The binder covers a patch of strands and adjoining loops on a PaaI family thioesterase from Luteococcus. The strands mix valines with charged side chains, while the loops are rich in aspartate and glutamate.

Target sequence: MGFREHTGVIAEANAPVARVSTDDTAENASGGVHGGLIATLVDAAMGKAARLTTDDDAKVVTVQLSITYLNGAKPGDELVARAEVLKSSKNLALVTCEVHREGDDEHIAQAQATFAISHKD

The binder is an antibody Fv, made of VH and VL, and starts as: VH: QVELVQSGAEVKKPGESLKISCKGSGYTFTSKGVGWVRQAPGKGLEWMGIISPENGVTRYSPSFQGQVTISADKSISTAYLQWSSLKASDTAMYYCATFRATSFSLQYWGQGTLVTVSS VL: DIALTQPASVSGSPGQSITISCTGTSSDGRELVGVSWYQQHPGKAPKLMIYDVSRRPSGVSNRFSGSKSGNTASLTISGLQAEDEADYYCSSLGARLNTLVFGGGTKLTVL

Co-folded model of the target and the binder:
């Protein structure tokens, strides 16, 4: 069982979207959803966005990830992350991401990341 | 009771400007994006673009980029669609709708604003 | 961008079940995400019938159901009624975030 499967984060195969259904195992010390789970969720969605900018054989690796936690999520919430490439080049992709809660559309988190793109040439 | 009420029908001549409105009530206006959809007479639905009223960020369909301006005034819970110079081909019904971010769907729709552009 | 293809028309008799298809194609292999279905009666605004492939908004009859297999989404209407006669549009998430693409629409006639 891989790390993402263990967390319950599900990323779309060919779209910059990821989801997670949370339960009590996601709880942090304050009773909310652990920030690390949200970090896993956004990295999954943003990685898919960066992957879509390049050829199948290029290596795409997270270089920097920054998250602003805007509103608390509670165990039992379903969270959806959506990512968009702000700018890309041969070797880099700059990506942004939003996390919203199913039901009320509450904006849970905002993220930005830089991905390095390595080509075999 | 989420409601979107659009401004009334417009009859215009080519070259004239126009700004139509979409006022939201019954929900926190800044919590949902406002999308705009065009429907030419006898034709299907076309996505035009969206505004996020909280921060004013807009995204346009490629077909409409540079053709219209989408804006919002969150102090009066109102989104706008604007043309600087109308063309006869702009004759259509225009709908606003709330964008549901978690399902990528248009949940609540305005009643539509008919824009007729003729000489 | 992904393109959505629907049949131009479908028909059925009262009490029957019908299915309307929505097939996505794209040059980069992008998959259908966030499929929704809208019903539009003449002179009226569209109404959301199905979202996220198969979920129904509150107040929508359970005669309406949605599914997806591969890059083809389907809207099924069981127990067809005269008031179901309308145009039906599918939509999907577009190439850019917070954008949508619509299918061309399907006219349902109840005979």
């Amino acid at each position: 069982m891989g790390f993402r499967e263990h967390t319950g984060v599900i990323a779309e195969a060919n779209a910059p979207v990821a989801r997670v259904s949370t339960d009590d195992t996601a709880e942090n010390a304050s009773g909310g959803v652990h920030g690390g789970l949200i970090a896993t969720l956004v990295d999954a969605a943003m990685g898919k966005a960066a992957r879509l900018t390049t050829d199948d054989d290029a290596k795409v690796v997270t270089v920097q990830l920054s998250i602003t936690y805007l509103n608390g999520a509670k165990p039992g919430d379903e969270l959806v992350a959506r990512a968009e490439v702000l700018k890309s080049s041969k070797n880099l992709a700059l990506v942004t991401c939003e996390v919203h809660r199913e039901g009320d559309d509450e904006h849970i988190a905002q993220a930005q990341a830089t991905f390095a793109i390595s080509h075999k040439d | 009771q989420v409601e979107l009420v659009q401004s009334g029908a417009e009859v215009k001549k080519p070259g004239e400007s126009l700004k139509i409105s979409c006022k939201g009530s019954g929900y926190t206006f800044t919590s949902k994006g406002v999308g705009w959809v065009r429907q030419a007479p006898g034709k299907g639905l076309e996505w035009m673009g969206i505004i996020s009223p909280e921060n004013g960020v807009t995204r346009y369909s490629p077909s409409f980029q540079g053709q219209v301006t989408i804006s919002a005034d969150k102090s009066i819970s109102t989104a706008y669609l604007q043309w600087s110079s109308l063309k006869a081909s702009d004759t259509a019904m225009y709908y606003c709708a709330t964008f549901r971010a978690t399902s990528f769907s248009l949940q609540y729709w305005g009643q539509g604003t008919l824009v007729t552009v003729s000489s | 961008d992904i393109a959505l293809t629907q049949p131009a028309s479908v028909s059925g008799s009262p009490g029957q079940s019908i299915t309307i298809s929505c097939t996505g194609t794209s040059s980069d292999g992008r998959e259908l995400v966030g499929v929704s279905w809208y019903q539009q009666h003449p002179g009226k605004a569209p109404k959301l019938m199905i979202y996220d492939v198969s979920r129904r908004p509150s107040g929508v009859s359970n005669r309406f159901s949605g599914s997806k297999s591969g890059n083809t989404a389907s809207l099924t209407i069981s127990g067809l009624q005269a008031e179901d006669e309308a145009d039906y549009y599918c939509s999907s998430l577009g190439a850019r975030l917070n954008t949508l693409v619509f299918g061309g629409g399907t006219k349902l006639t109840v005979l």

All structures and binding effects here are computational predictions, and none has been measured. Numbering runs sequentially along each chain rather than by an antibody scheme. Each variant is made from the running best, initially the starting design, and compared with it.

Q: VH Arg100, in CDR-H3, forms a salt bridge with target Glu102. What follows from changing arginine 100 to serine?

A: The modelled interaction gets much stronger, and this variant becomes the running best. Ser100 hydrogen-bonds to target Asp105. Nearby, VH Lys32, Thr102 and Phe104 gain packing against target Asp105, Arg101 and Val80, respectively, although some other contacts are lost. A small polar residue probably lets the loop settle in a way that outweighs the salt bridge.

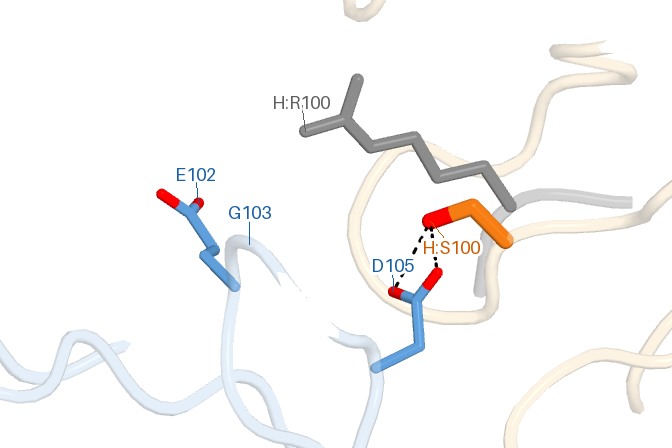
VH arginine 100 to serine, with the old side chain gray, the new one orange, and target Glu102, Gly103 and Asp105 blue. In every panel, a dashed line is a polar contact in that particular model; the discussion ignores those that don't recur across predictions.

Q: VH Ala101 rests against target His100. How does alanine 101 to isoleucine fare?

A: It is expected to be a weaker binder, so alanine stays. Isoleucine reaches target Arg82 as well as His100, but VH Thr102 loses its packing with target Arg101, and VL Asn98 replaces VL Ala95 in hydrogen bonding to Arg82. The branched side chain may be nudging its neighbours out of place.

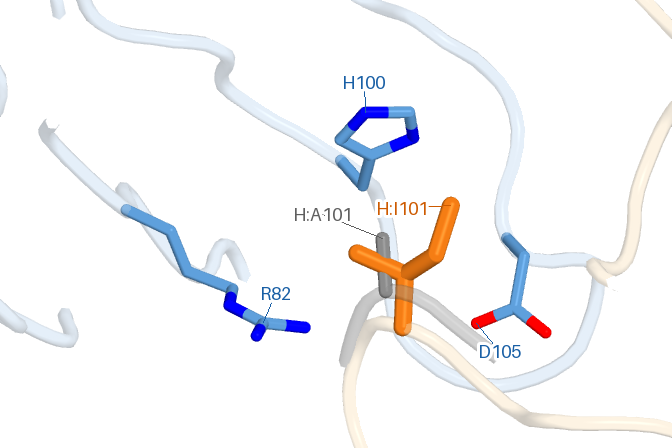
VH alanine 101 to isoleucine, beside target Arg82, His100 and Asp105.

Q: In CDR-L3, VL Leu93 lies against target Arg82. What does leucine 93 to serine do?

A: It strengthens the modelled interaction and is carried forward. Serine hydrogen-bonds to Arg82, and VL Arg96 gains packing with target Glu84, while VH Phe104 loses touch with target Val80. The charged end of arginine plausibly prefers a hydroxyl partner to a hydrocarbon.

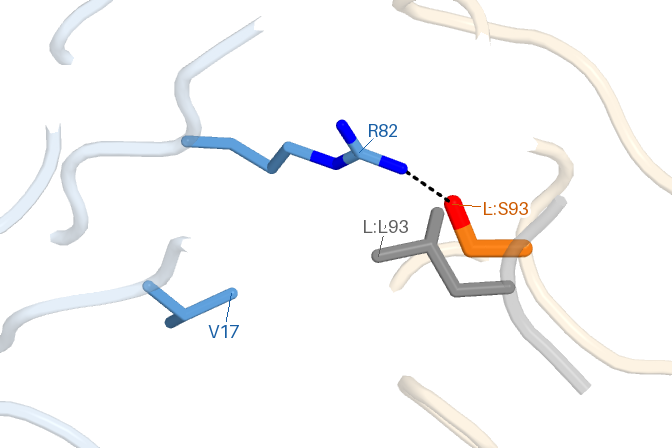
VL leucine 93 to serine, with target Val17 and Arg82.

Q: VH Ala101 still contacts target His100. What about alanine 101 to tyrosine?

A: Predicted binding is about the same, and the running best keeps alanine. Tyrosine retains the His100 contact and adds a backbone hydrogen bond to target Asp105, as does VH Thr102, with no clear benefit. Since a large ring is tolerated, isoleucine's difficulty probably lies in branching close to the backbone rather than in size.

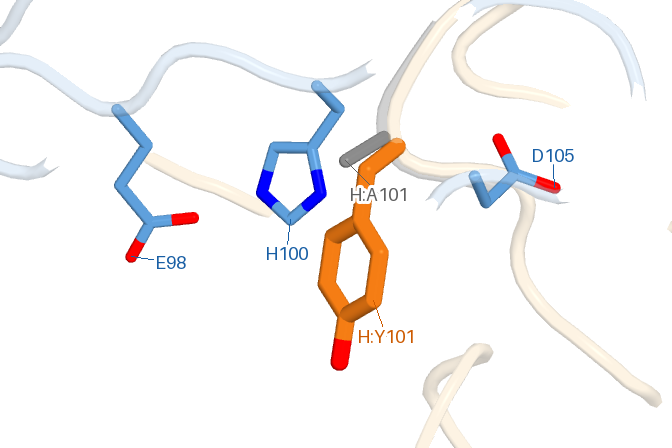
VH alanine 101 to tyrosine, near target Glu98, His100 and Asp105.

Q: VL Arg96, in CDR-L3, sits against target Glu84. Does arginine 96 to lysine alter the prediction?

A: The modelled interaction hardly changes, and arginine remains. Lysine also rests on Glu84. Elsewhere, VL Glu31 gains a backbone hydrogen bond with target Asn14, but some like charges draw closer. Either long, positive side chain seems to suit this acidic neighbour.

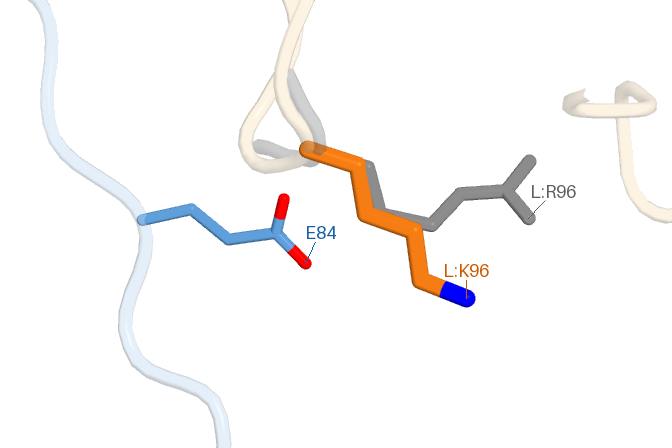
VL arginine 96 to lysine, next to target Glu84.

Q: VL Leu97 touches target Arg82, Glu84 and Glu98, and has a backbone hydrogen bond to Glu84. What is the effect of leucine 97 to phenylalanine?

A: The modelled interaction gets weaker, and the mutation is dropped. The ring keeps those contacts and extends to target Ala83, Thr96 and Cys97, so lost contacts do not explain the result. A rigid aromatic group may fit awkwardly among these charged side chains.

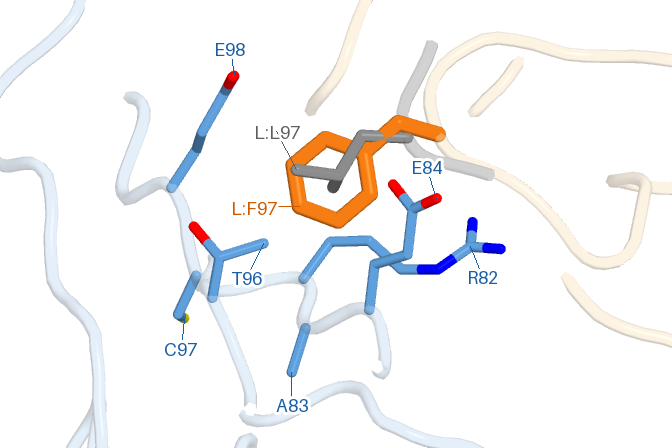
VL leucine 97 to phenylalanine, with target Arg82, Ala83, Glu84, Thr96, Cys97 and Glu98.

Q: With VL Leu97 still against target Arg82, Glu84 and Glu98, how does leucine 97 to threonine compare?

A: This variant is expected to bind about equally well, and leucine is retained. Threonine packs only against Glu84, keeping the backbone hydrogen bond and adding another through its side chain. That polar contact may offset the reduced packing.

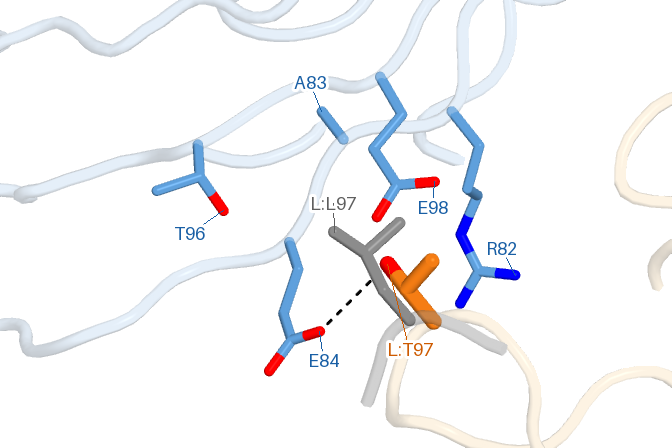
VL leucine 97 to threonine, with target Arg82, Ala83, Glu84, Thr96 and Glu98.

Q: VH Thr102, in CDR-H3, contacts target Val80, His100, Arg101 and Glu102, and hydrogen-bonds to Asp105. What happens on changing threonine 102 to leucine?

A: A far weaker binder is expected, so threonine stays. The variant cannot be placed reliably on the target, leaving its contacts unknown. Leucine is larger and has no hydroxyl, so it probably crowds the site while giving up the bond to Asp105.

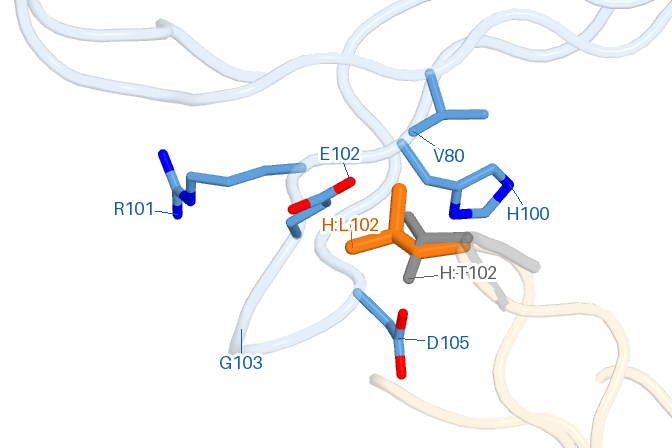
VH threonine 102 to leucine, laid onto the earlier design's pose, with target Val80, His100, Arg101, Glu102, Gly103 and Asp105.

Q: VL Ser93 hydrogen-bonds to target Arg82. Where does serine 93 to proline lead?

A: It leads to a weaker modelled interaction, and serine is kept. Proline only grazes Arg82. Like the original leucine, it cannot offer a side-chain hydrogen bond, which supports a role for the hydroxyl. Its ring may also constrain the loop.

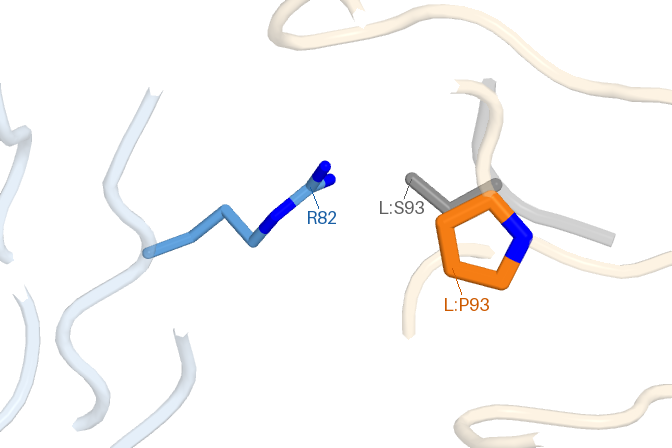
VL serine 93 to proline, beside target Arg82.

Q: VL Gly94 makes a backbone hydrogen bond to target Arg82. How does the design respond to glycine 94 to tryptophan?

A: The modelled interaction gets much weaker, and glycine remains. Tryptophan has almost no contact with Arg82, and VL Arg55 ends up near the similarly charged target Arg19. Glycine likely permits a close approach or backbone shape that the bulky residue cannot match.

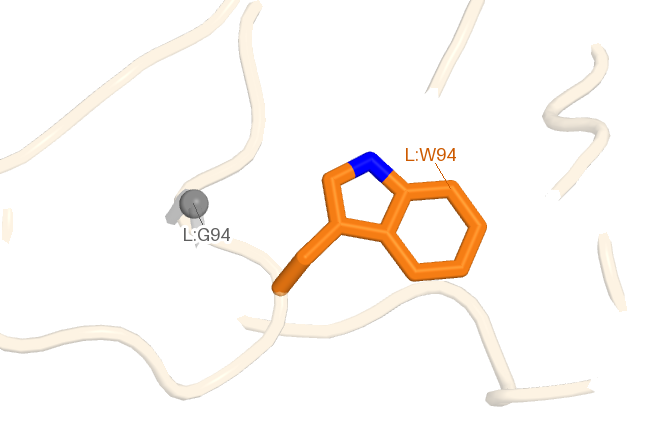
VL glycine 94 to tryptophan, with the old binder laid onto the new pose and no target residue near enough to draw.

Q: In CDR-H1, VH Ser31 hydrogen-bonds to the backbone of target Asp104. What comes of serine 31 to asparagine?

A: The variant is expected to be a stronger binder and becomes the running best. Asparagine preserves that bond and also lies against target Asp105 and Glu106. Its longer polar side chain appears to cover more of the acidic loop without adding negative charge.

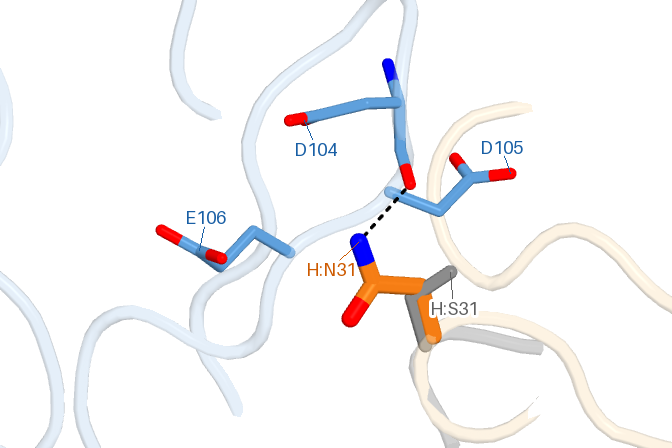
VH serine 31 to asparagine, with target Asp104, Asp105 and Glu106.

Q: Its neighbour, VH Lys32, rests on target Asp105 and forms a salt bridge with it. What does lysine 32 to glycine do?

A: The modelled interaction weakens, so lysine is retained. Glycine scarcely reaches Asp105. VH Ala101 and Thr102 gain backbone hydrogen bonds to that aspartate, but these apparently cannot replace the lysine's charge and packing.

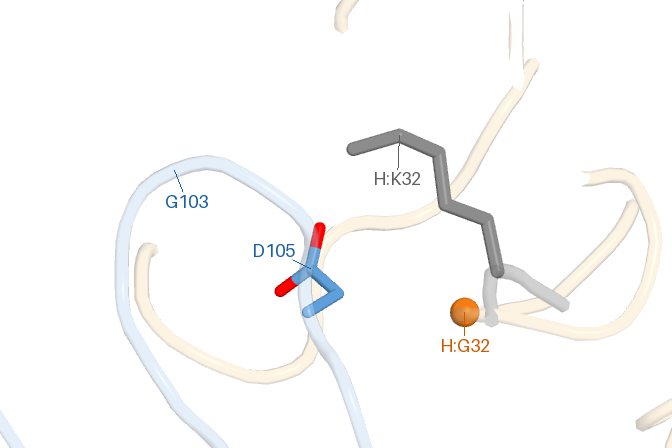
VH lysine 32 to glycine, near target Gly103 and Asp105.

Q: VH Thr102 still touches target Val80, His100, Arg101 and Glu102 and bonds to Asp105. With VH Asn31 now present, how does threonine 102 to leucine fare?

A: Once again the modelled interaction is far weaker, and the mutation is set aside. No dependable binding arrangement emerges. The added contact from CDR-H1 does not seem to reduce the need for threonine's compact, polar side chain.

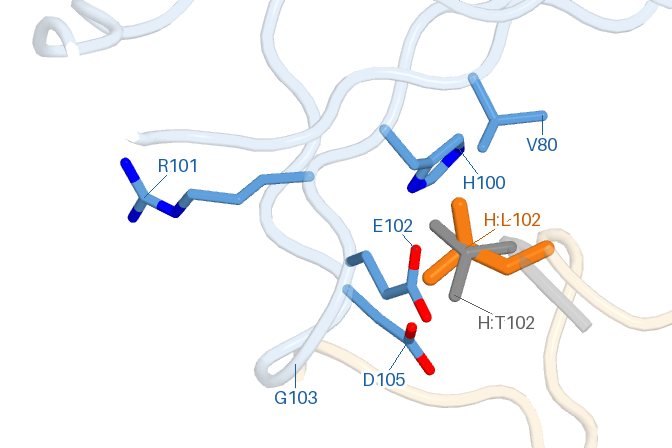
VH threonine 102 to leucine, with target Val80, His100, Arg101, Glu102, Gly103 and Asp105.

Q: VH Phe104, in CDR-H3, lies against target Val17 and Arg82. What is predicted for phenylalanine 104 to isoleucine?

A: It is expected to be a much weaker binder, and phenylalanine stays. Isoleucine keeps contact with Arg82 but loses Val17. Despite new hydrogen bonds elsewhere, VL Ser93 loses its bond to Arg82, and VH Thr102 its packing with target Arg101. The flat ring probably spans Val17 and Arg82 and helps position the arginine for VL.

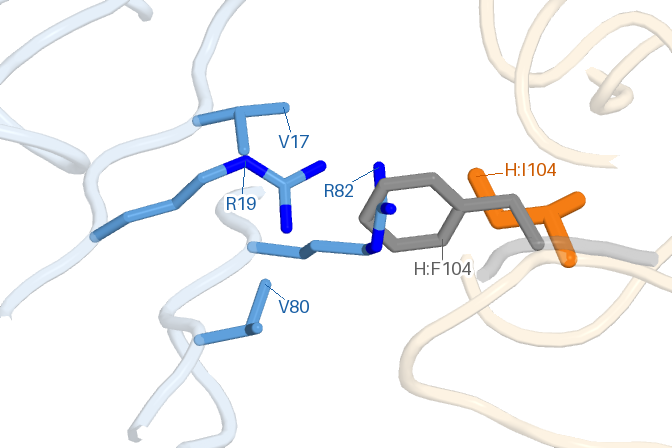
VH phenylalanine 104 to isoleucine, with target Val17, Arg19, Val80 and Arg82.

Q: In CDR-L2, VL Arg55 forms a salt bridge with target Glu102. How does arginine 55 to lysine compare?

A: Predicted binding holds roughly steady, and the running best is unchanged. Lysine lacks the bridge and sits near the positive target Arg19. That this costs so little suggests the bridge is a minor contributor.

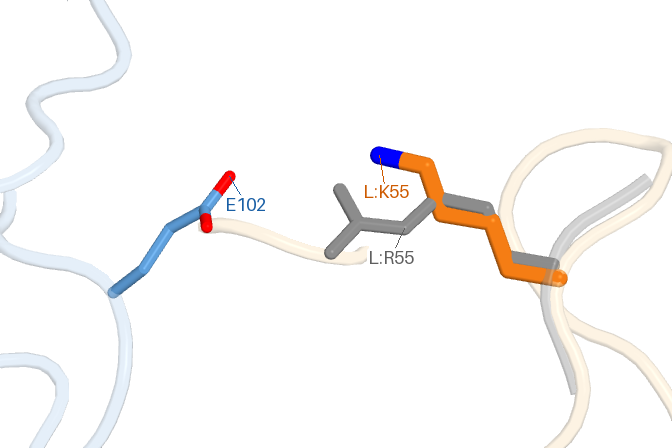
VL arginine 55 to lysine, with target Glu102.

Q: VH Ser100 hydrogen-bonds to target Asp105. What follows from serine 100 to phenylalanine?

A: The modelled interaction gets far weaker, so serine remains. The predicted complex is too uncertain for contacts to be assigned. A large nonpolar ring removes the hydroxyl and may obstruct the approach to the acidic loop.

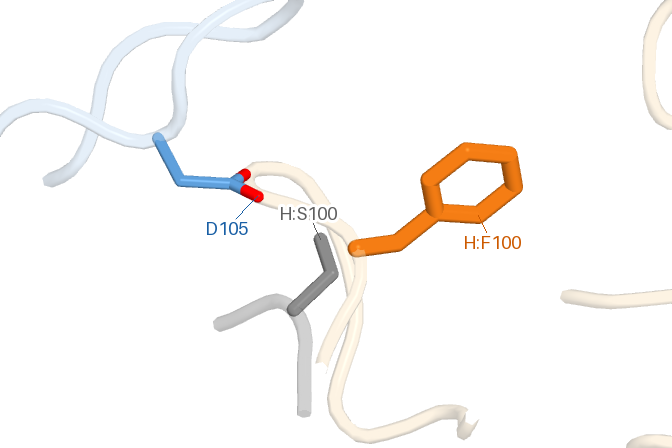
VH serine 100 to phenylalanine, laid onto the earlier design's pose beside target Asp105.

Q: Starting from the same bond between VH Ser100 and target Asp105, what about serine 100 to isoleucine?

A: This too is expected to be a much weaker binder and is not kept. It also has no reliable placement on the target. With arginine, phenylalanine and isoleucine all well behind serine, the position seems to favor a small hydrogen-bonding residue, although these variants do not separate size from chemistry.

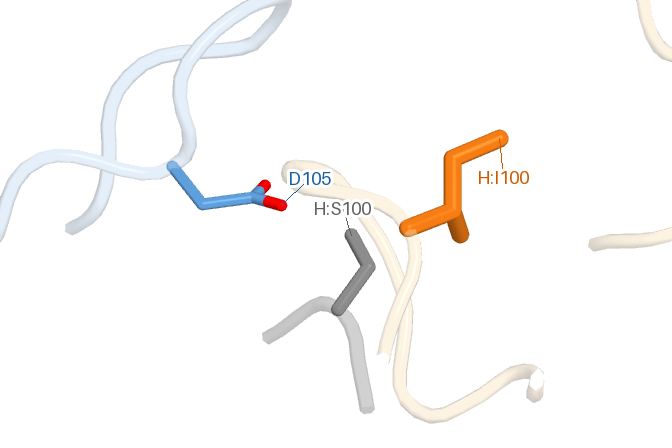
VH serine 100 to isoleucine, laid onto the earlier design's pose beside target Asp105.

The best design overall combines VH arginine 100 to serine, VL leucine 93 to serine and VH serine 31 to asparagine. It is expected to be a much stronger binder than the start, and its interface is predicted with confidence.

Its sequence is: VH: QVELVQSGAEVKKPGESLKISCKGSGYTFTNKGVGWVRQAPGKGLEWMGIISPENGVTRYSPSFQGQVTISADKSISTAYLQWSSLKASDTAMYYCATFSATSFSLQYWGQGTLVTVSS VL: DIALTQPASVSGSPGQSITISCTGTSSDGRELVGVSWYQQHPGKAPKLMIYDVSRRPSGVSNRFSGSKSGNTASLTISGLQAEDEADYYCSSSGARLNTLVFGGGTKLTVL

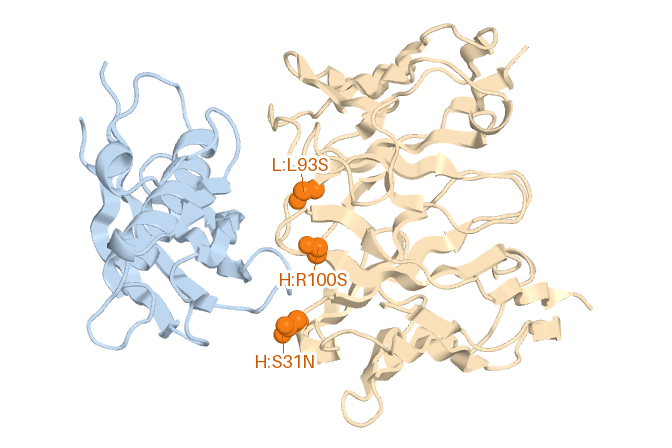
The whole final complex, with the target pale blue, the binder pale orange, and side chains that differ from the start as orange spheres.

The predictions favor a binder that surrounds target Asp105 with polar partners: asparagine at VH 31, a positive lysine at VH 32, and compact hydroxyl side chains at VH 100 and 102. On the strands, they favor an aromatic ring at VH 104 across target Val17 and Arg82, with serine at VL 93 and glycine at VL 94 supplying hydrogen bonds to that arginine.

There is more latitude elsewhere. Beside target Glu84, VL 96 accepts arginine or lysine, and VL 97 leucine or threonine. VH 101 accepts alanine or tyrosine, and the salt bridges to target Glu102 appear dispensable.

The predictions argue against bulky or hydrophobic replacements at VH 100 and 102, isoleucine at VH 101 or 104, and glycine at VH 32. In VL, they disfavor leucine or proline at 93, tryptophan at 94 and phenylalanine at 97. Touching more of this surface does not by itself improve modelled binding, which seems to depend most on a close fit around target Asp105 and Arg82.